# Minibinder design against a gammaproteobacterial DUF4376 protein

The target was a DUF4376 domain-containing protein from Gammaproteobacteria.

Target sequence: MIKWETVKTADDKLAEYIATKNQWLNTERDRLIAAGVDHAGYRYQTAERNIADLMGAIQVAQLAAAAGQQFTTQWLTEDNVTVPMNLQDLAALGAAVAHHKAALVYKCRDHKDAILALESKESIDNYILNITW

Starting binder: DSSDSEESLELFREFFNKNLTSEQVAKFLANEEANSAFYEAISGLSDDDDEGIEAFEEFVEAIAALKSQ

Predicted complex (target, then binder):
């Protein structure tokens, strides 16, 4: 009895290699999202916990505004400087985080599209060697 | 695609260069759709670039709707 093995084409091997690089790109994107954002002369942390805390602060400020009250909190920079922030300030920082994330997501999509158009492992390796964000 | 991304990022920058007041921010976030789009753009739970792009584009659309008032 003859055993038949599945034969991978060159295209199959290239597609597998591309998929590996797409996962690497996802990891780099997420690392850069979490690496902080410059906003209004300070740098703020953007790890998952920092973003969750920021959303919570905005929600509290929204509730205060709905009750006709003002809300101010002390927000911590990456260098442990406190910055007083009201609803406007917190929302502007939230928008800066959204912009930071979106820029990296768009760039990641662009890199994946560029890699998909390449026809060899060597050209993909060269693209990644020279990658910018 | 990349031309759409550049337009969306530029519209976002234009919005915040106008320095919204606390009243304008409160009014924007009081709208249920704008509120949802805002928080989704910040948090985005998807590992998928396309879903992240959709979330940000909805936020940009909410900003554009505010500017047209």
């Amino acid at each position: 009895m003859i055993k038949w093995e599945t034969v991978k084409t060159a295209d199959d091997k290239l597609a597998e290699y591309i998929a590996t690089k797409n996962q690497w790109l996802n990891t780099e994107r997420d690392r850069l999202i979490a690496a902080g954002v410059d906003h209004a002369g300070y740098r703020y942390q953007t790890a998952e916990r920092n973003i969750a805390d920021l959303m919570g602060a905005i929600q509290v400020a929204q509730l205060a505004a709905a009750a006709g009250q003002q809300f101010t909190t002390q927000w911590l920079t990456e260098d442990n400087v406190t910055v007083p922030m009201n609803l406007q300030d917190l929302a502007a920082l939230g928008a800066a985080v959204a912009h930071h994330k979106a820029a990296l997501v768009y760039k990641c999509r662009d890199h994946k599209d560029a890699i998909l158009a390449l026809e060899s492992k060597e050209s993909i390796d060269n693209y990644i060697l020279n990658i910018t964000w | 695609d990349s031309s759409d991304s550049e337009e969306s990022l530029e519209l976002f920058r234009e919005f915040f260069n106008k320095n919204l007041t606390s009243e304008q921010v409160a009014k924007f976030l009081a709208n249920e759709e704008a509120n949802s789009a805002f928080y989704e753009a910040i948090s985005g739970l998807s590992d998928d670039d396309d879903e992240g792009i959709e979330a940000f584009e909805e936020f940009v659309e909410a900003i554009a709707a505010l500017k047209s008032q």

All structures and effects on binding described here were computed, not measured.

## Candidate 1

The binder received Phe38His and Ala41Tyr in its third helix. Phe38 had packed against target Ile58 and Ala91, while Ala41 grazed target Ala98 and Lys101. Predicted binding was sharply reduced, and the starting design remained the incumbent. No reliable pose emerged; a polar ring on a hydrophobic patch or crowding by tyrosine could have been responsible.

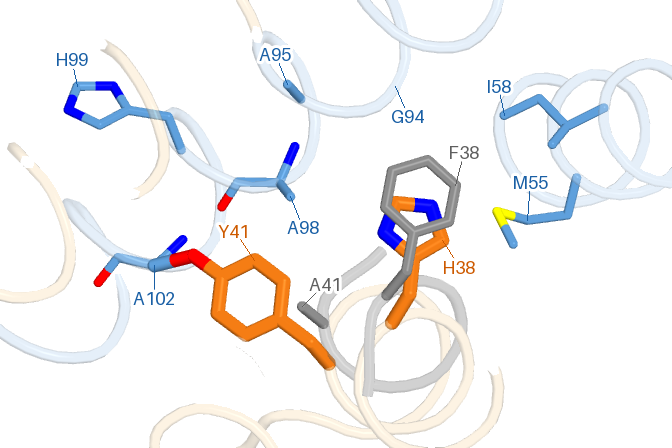
Phe38His and Ala41Tyr near target Ile58, Gly94 and Ala98, with old side chains gray, new ones orange and target residues blue. Here and below, any dashes link polar atoms that lie close in one sampled model; some don't hold up in repeat predictions, and the text doesn't count them.

## Candidate 2

This candidate combined Ala26Gln, Glu40Arg, Ile42Val and Ser43Ala. Binder Ile42 and Ser43 had both rested on target Met55, with Ile42 also meeting Gly94; Ala26 was peripheral and Glu40 had no steady partner. Predicted binding was essentially unchanged, so the incumbent stayed. Val42 added contact with target Val97 and a backbone hydrogen bond to Lys101, while Ala43 lost that bond. Gains and losses may have cancelled.

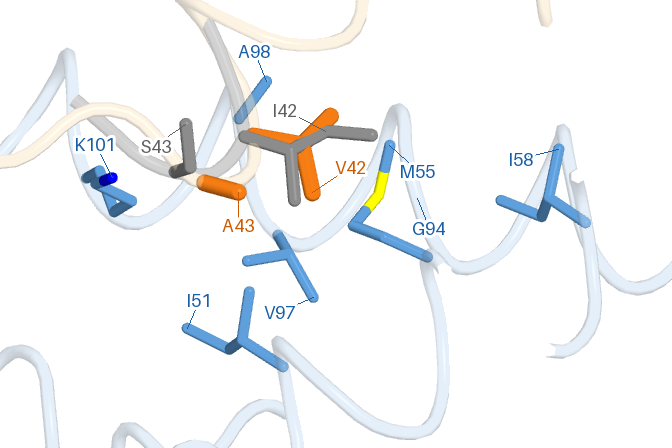
Ile42Val and Ser43Ala beside target Met55, Val97 and Lys101.

## Candidate 3

Phe16Leu, Leu20Lys, Ile42Val and Asp50His came together. On the target, the old residues had respectively touched Ala95, made a backbone hydrogen bond to Gln88, packed on Met55 and Gly94, and paired with Arg109. By the model, this candidate was far less likely to bind and had no dependable pose. Val42 had been tolerated before, so suspicion fell on the other changes.

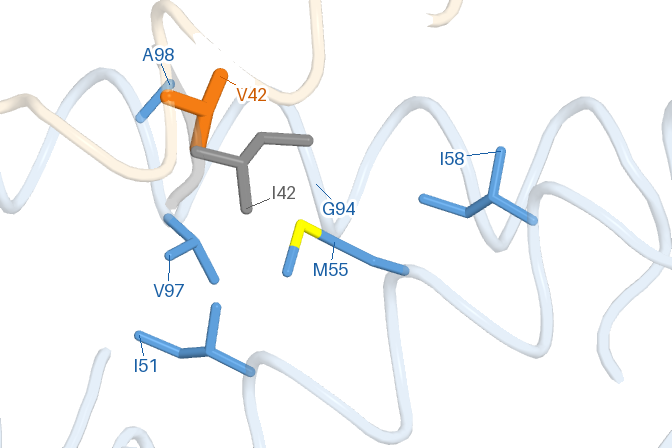
Ile42Val, overlaid on the earlier pose, near target Met55, Gly94 and Val97.

## Candidate 4

The changes were Phe38Ile, Asp50Asn, Ile53Thr and Phe59Tyr. Besides Phe38's packing and Asp50's salt bridge, they affected binder Ile53, against target Val105, Tyr106 and Arg109, and binder Phe59, against target Ala98. A large reduction in predicted binding followed, with no trustworthy complex. Losing a charge pair and hydrophobic surface together was a plausible cause.

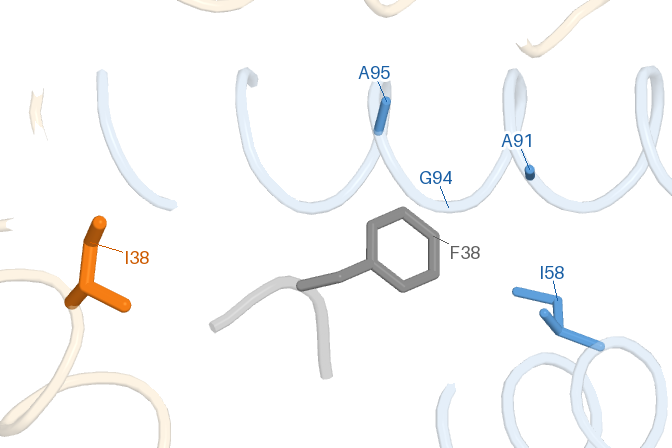
Phe38Ile, overlaid on the earlier pose, near target Ile58 and Ala91.

## Candidate 5

Ala41Phe enlarged a marginal contact, and Phe56Gly removed a ring lying across target Ala98, Ala102 and Tyr106. The model judged the result much less likely to bind and could not place it reliably. Glycine probably left a hole and weakened its helix, although bulk at binder position 41 may also have contributed.

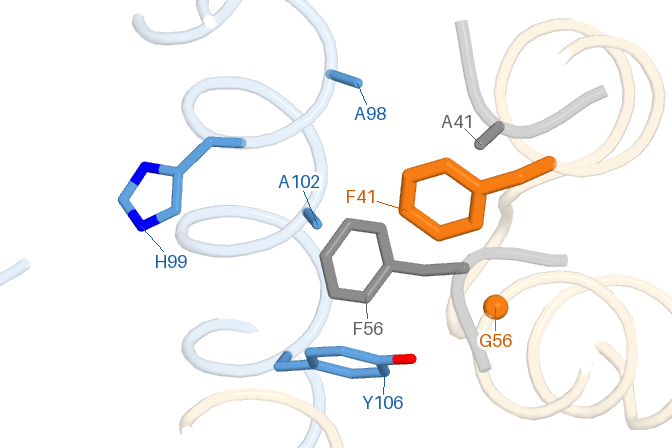
Phe56Gly and Ala41Phe with target Ala98, Ala102 and Tyr106.

## Candidate 6

This candidate carried Phe16Glu, Val25Glu, Phe38Tyr and Asp47Ser. The phenylalanines had covered target Ala95, Ile58 and Ala91, Val25 had met target Leu87 and Gln88, and Asp47 had sat near the like charge of target Asp30. Predicted binding was greatly reduced, and the pose was uncertain. Placing glutamates at hydrophobic contacts probably outweighed any relief of repulsion.

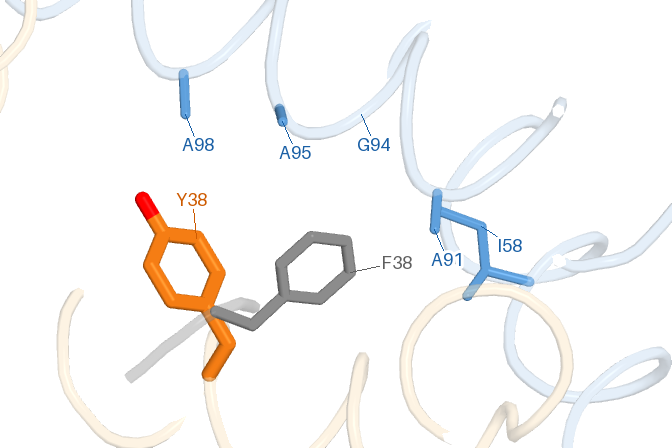
Phe38Tyr, overlaid on the earlier pose, near target Ile58, Ala91 and Gly94.

## Candidate 7

Phe59Met alone replaced a ring that touched target Ala98. Predicted binding stayed about level, and the incumbent was kept. Met59 had no steady target contact, and binder Phe56 also lost Ala98, suggesting that these contacts contributed little.

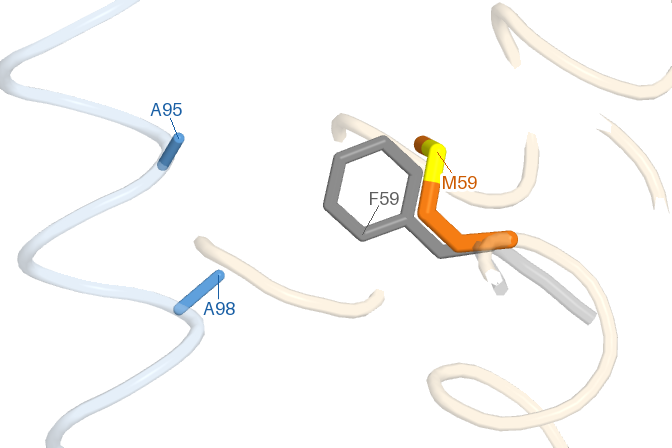
Phe59Met near target Ala95 and Ala98.

## Candidate 8

Phe16Leu, at the contact with target Ala95, was paired with Tyr39Asp. Binder Tyr39 had packed on target Met55, Ile58, Gln59 and Gln62, hydrogen bonding to both glutamines. The pair made binding far less likely by the model, with no settled pose. A charge against target Met55 could have been costly, but Leu16 was not cleared.

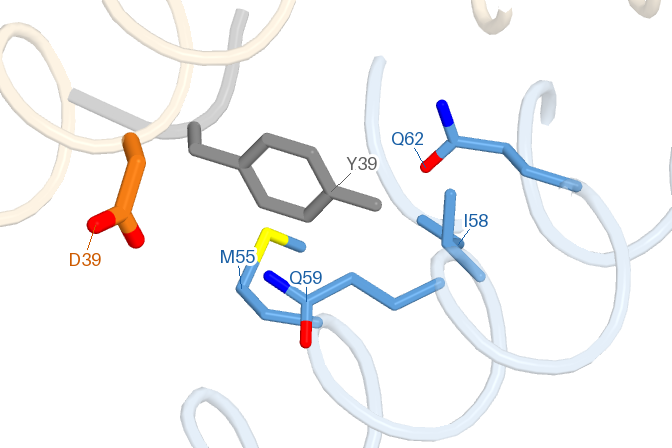
Tyr39Asp facing target Met55, Ile58, Gln59 and Gln62.

## Candidate 9

Ser43Asp changed a residue that packed on target Met55 and hydrogen bonded through its backbone to Lys101. This single change strongly reduced predicted binding. Asp43 kept the backbone bond but left Met55; binder Gly44 lost its bond to target Lys101, and binder Asp49 its salt bridge to target Arg29. A carboxylate beside hydrophobic surface probably displaced the adjoining loop.

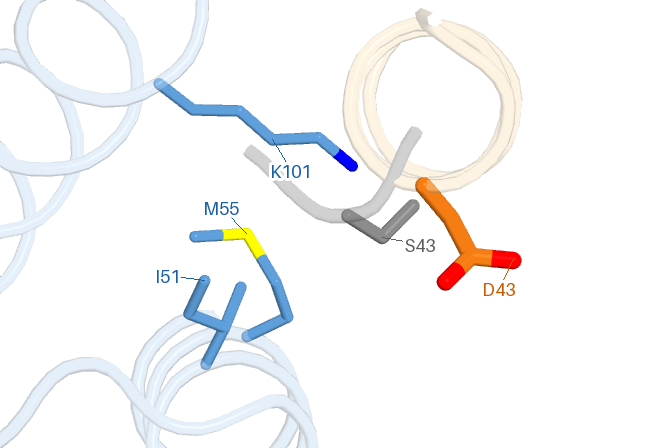
Ser43Asp beside target Ile51, Met55 and Lys101.

## Candidate 10

Ser8Met, Leu9Tyr, Val25Leu and Asp49Tyr were introduced. Ser8 had brushed target Tyr106, Leu9 had packed on target His99, Ala103 and Tyr106, and Val25 on target Leu87 and Gln88. Asp49 had bridged target Arg29 and Lys112. Predicted binding was reduced by a wide margin. Tyr49 lay on target Val105 and Tyr106 without salt bridges, and Tyr9 retained only target His99. Those losses apparently exceeded Leu25's new contact with target Ala91.

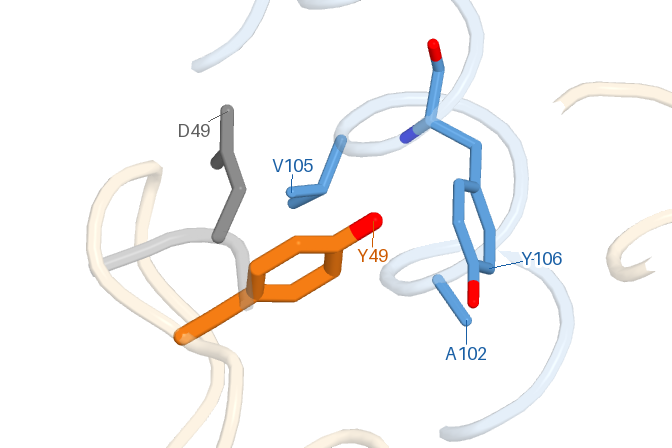
Asp49Tyr near target Ala102, Val105 and Tyr106, with the old binder overlaid on the new pose.

## Candidate 11

Thr21Gln altered a loop residue that grazed target Gln88, and Asn35Gln lengthened a side chain hydrogen bonded to target Gln62. The model found this candidate much less likely to bind and gave no reliable pose. The old contacts did not explain so large an effect.

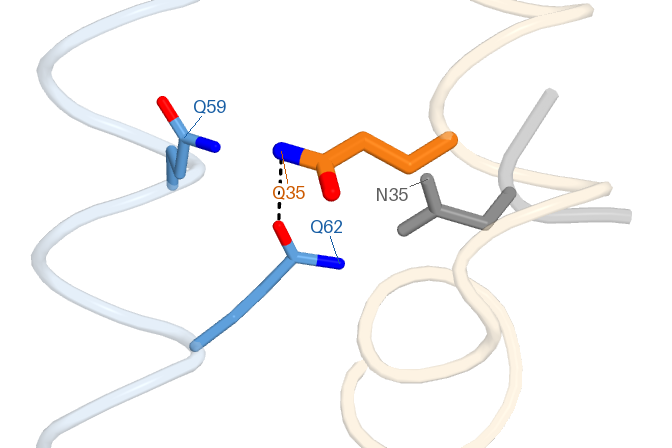
Asn35Gln near target Gln59 and Gln62.

## Candidate 12

The changes were Arg13Gln, Ser22Leu, Leu29His and Ser43Phe. On the target, Arg13 had hydrogen bonded to His99, Ser22 had skimmed Asn86 to Gln88, Leu29 had met Gln62, and Ser43 had touched Met55 and Lys101. Predicted binding was heavily reduced, leaving no credible complex. Phenylalanine may have been too large for position 43, though nothing isolated it.

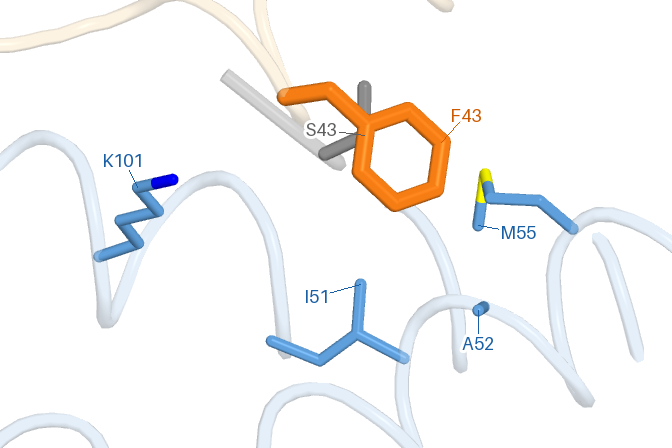
Ser43Phe beside target Ile51, Met55 and Lys101.

## Candidate 13

Phe16Ala and Ile42Val shortened the side chains on target Ala95 and on target Met55 and Gly94, respectively. Predicted binding was improved, and this candidate became the incumbent. Ala16 touched target Ala95 and Ala96, and Val42 again gained target Val97 and the backbone bond to Lys101. Binder Phe12 shifted onto target Ala98 and Ala102. Smaller residues may have let the helices settle closer, but neither change was tested alone.

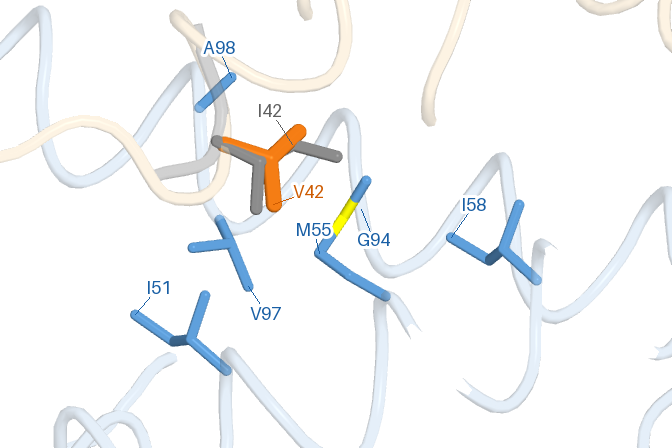
Ile42Val among target Met55, Gly94 and Val97.

## Candidate 14

Ser8Asp, Phe15Leu, Ala41Arg and Asp49Ala were made on the new incumbent. Ser8 had hydrogen bonded to target Tyr106, Phe15 had covered target Ala91 and Ala95, Ala41 had grazed target Ala98 and Lys101, and Asp49 had paired with target Arg29 and Lys112. By the model, binding became far less likely, with no secure pose. As in candidate 10, losing Asp49's charge was one possible cause.

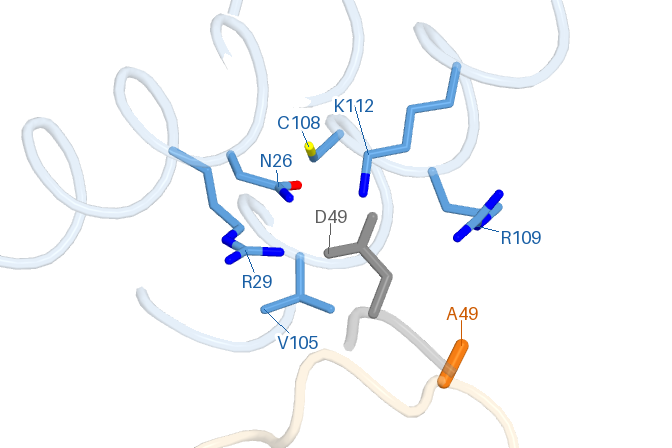
Asp49Ala near target Arg29, Arg109 and Lys112.

## Candidate 15

Thr21Ser and Ser43Ala trimmed residues that only brushed the target, the first at Gln88 and the second at Ile51, Met55 and Lys101. Predicted binding was severely reduced, and no pose was dependable. Such light contacts offered no explanation. Ala43 had been tolerated in candidate 2, whereas both candidates altering Thr21 fared badly, hinting that this threonine supported the binder's own loop.

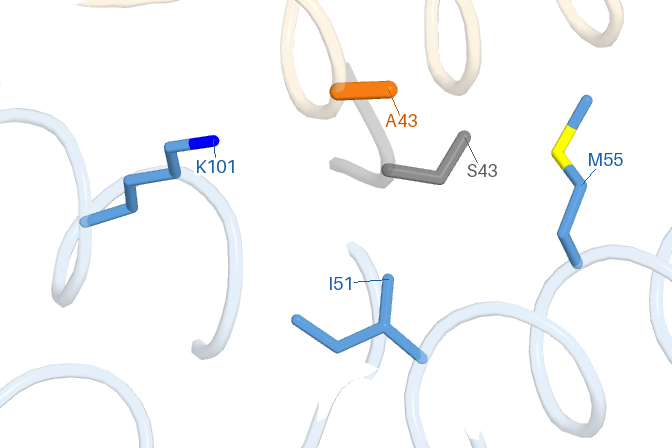
Ser43Ala near target Ile51, Met55 and Lys101.

## Candidate 16

This candidate combined Ser5Lys, Arg13Glu, Leu29Phe and Tyr39Gln. In the incumbent, these positions touched target Tyr106, His99, Gln62 and Met55, respectively. The model rated it more likely to bind, and all four changes were carried forward. Lys5 added a salt bridge to target Asp110, and Phe29 spread across target Ile58, Gln62, Leu87 and Ala91. Gln39 kept target Met55, while Glu13 lost the hydrogen bond to target His99. The charge pair and broader packing were the likeliest contributors, though neither was isolated.

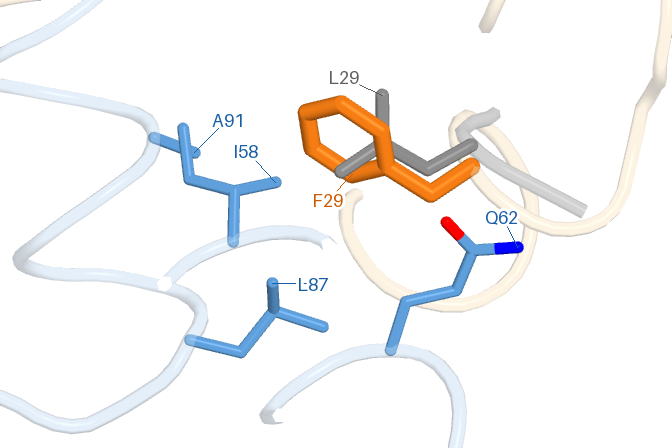
Leu29Phe among target Ile58, Gln62, Leu87 and Ala91.

## Candidate 17

Gly52Leu added a side chain in the binder's fourth helix, where glycine had made no steady target contact. The change improved predicted binding and joined the incumbent. Leu52 packed on target Val105, binder Ser46 gained a backbone bond to target Arg29, and binder Asp49 added a salt bridge to target Arg109. Leucine probably filled a gap and steadied the helix.

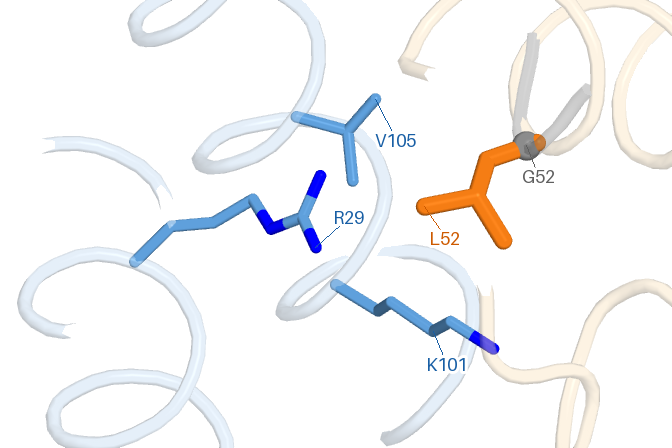
Gly52Leu near target Arg29, Lys101 and Val105.

## Candidate 18

Ile53Met replaced a side chain resting on target Tyr106 and Arg109. Predicted binding was effectively unchanged, and the incumbent stood. Met53 also reached target Val105, but binder Val42 lost its backbone bond to target Lys101. Either hydrophobic residue appeared adequate here.

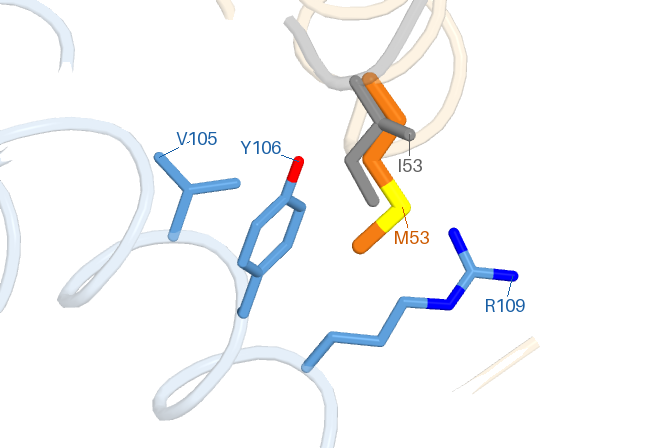
Ile53Met against target Val105, Tyr106 and Arg109.

## The resulting design

Candidate 17 was the best overall, carrying Ser5Lys, Arg13Glu, Phe16Ala, Leu29Phe, Tyr39Gln, Ile42Val and Gly52Leu. Its interface was modelled with confidence, and its predicted binding was greatly improved over the start.

Final binder: DSSDKEESLELFEEFANKNLTSEQVAKFFANEEANSAFQEAVSGLSDDDDELIEAFEEFVEAIAALKSQ

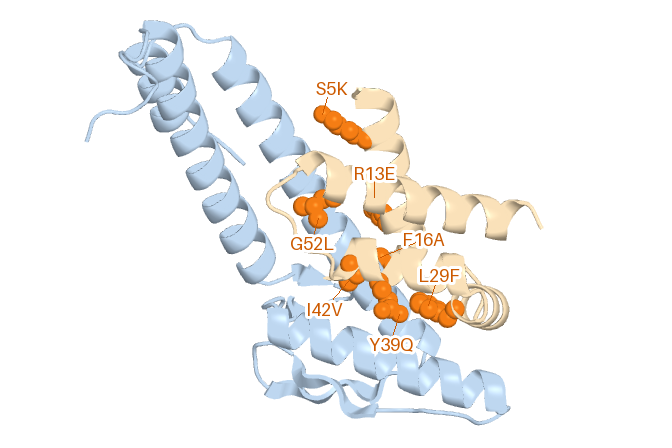
The final complex, with the target pale blue, the binder pale orange and side chains differing from the start as orange spheres.

## What the predictions favored

The predictions favored hydrophobic cover along the target's alanine-rich helix, from Ala91 to Tyr106. Binder Leu9, Phe12, Phe15 and Phe56 supplied broad surfaces, alongside compact Ala16 and Val42. Binder Phe29 and Phe38 covered the neighboring patch formed by target Met55, Ile58 and Leu87. Leucine at binder position 52, against target Val105, was the only improvement traced to a single change. Position 53 accepted isoleucine or methionine, and position 59 did not need its ring.

Polar contacts framed this core. The favored design set binder Asp49 among target Arg29, Arg109 and Lys112, and binder Lys5 beside target Asp110. The backbone of binder residues 41, 42 and 44 hydrogen bonded to target Lys101.

The clearest thing to avoid was aspartate at binder position 43. The predictions also disfavored candidates that enlarged Ala41, replaced Thr21, Phe38 or Asp49, stripped Phe56, or put acids on hydrophobic contacts, although each of those changes came with others that may have shared the blame.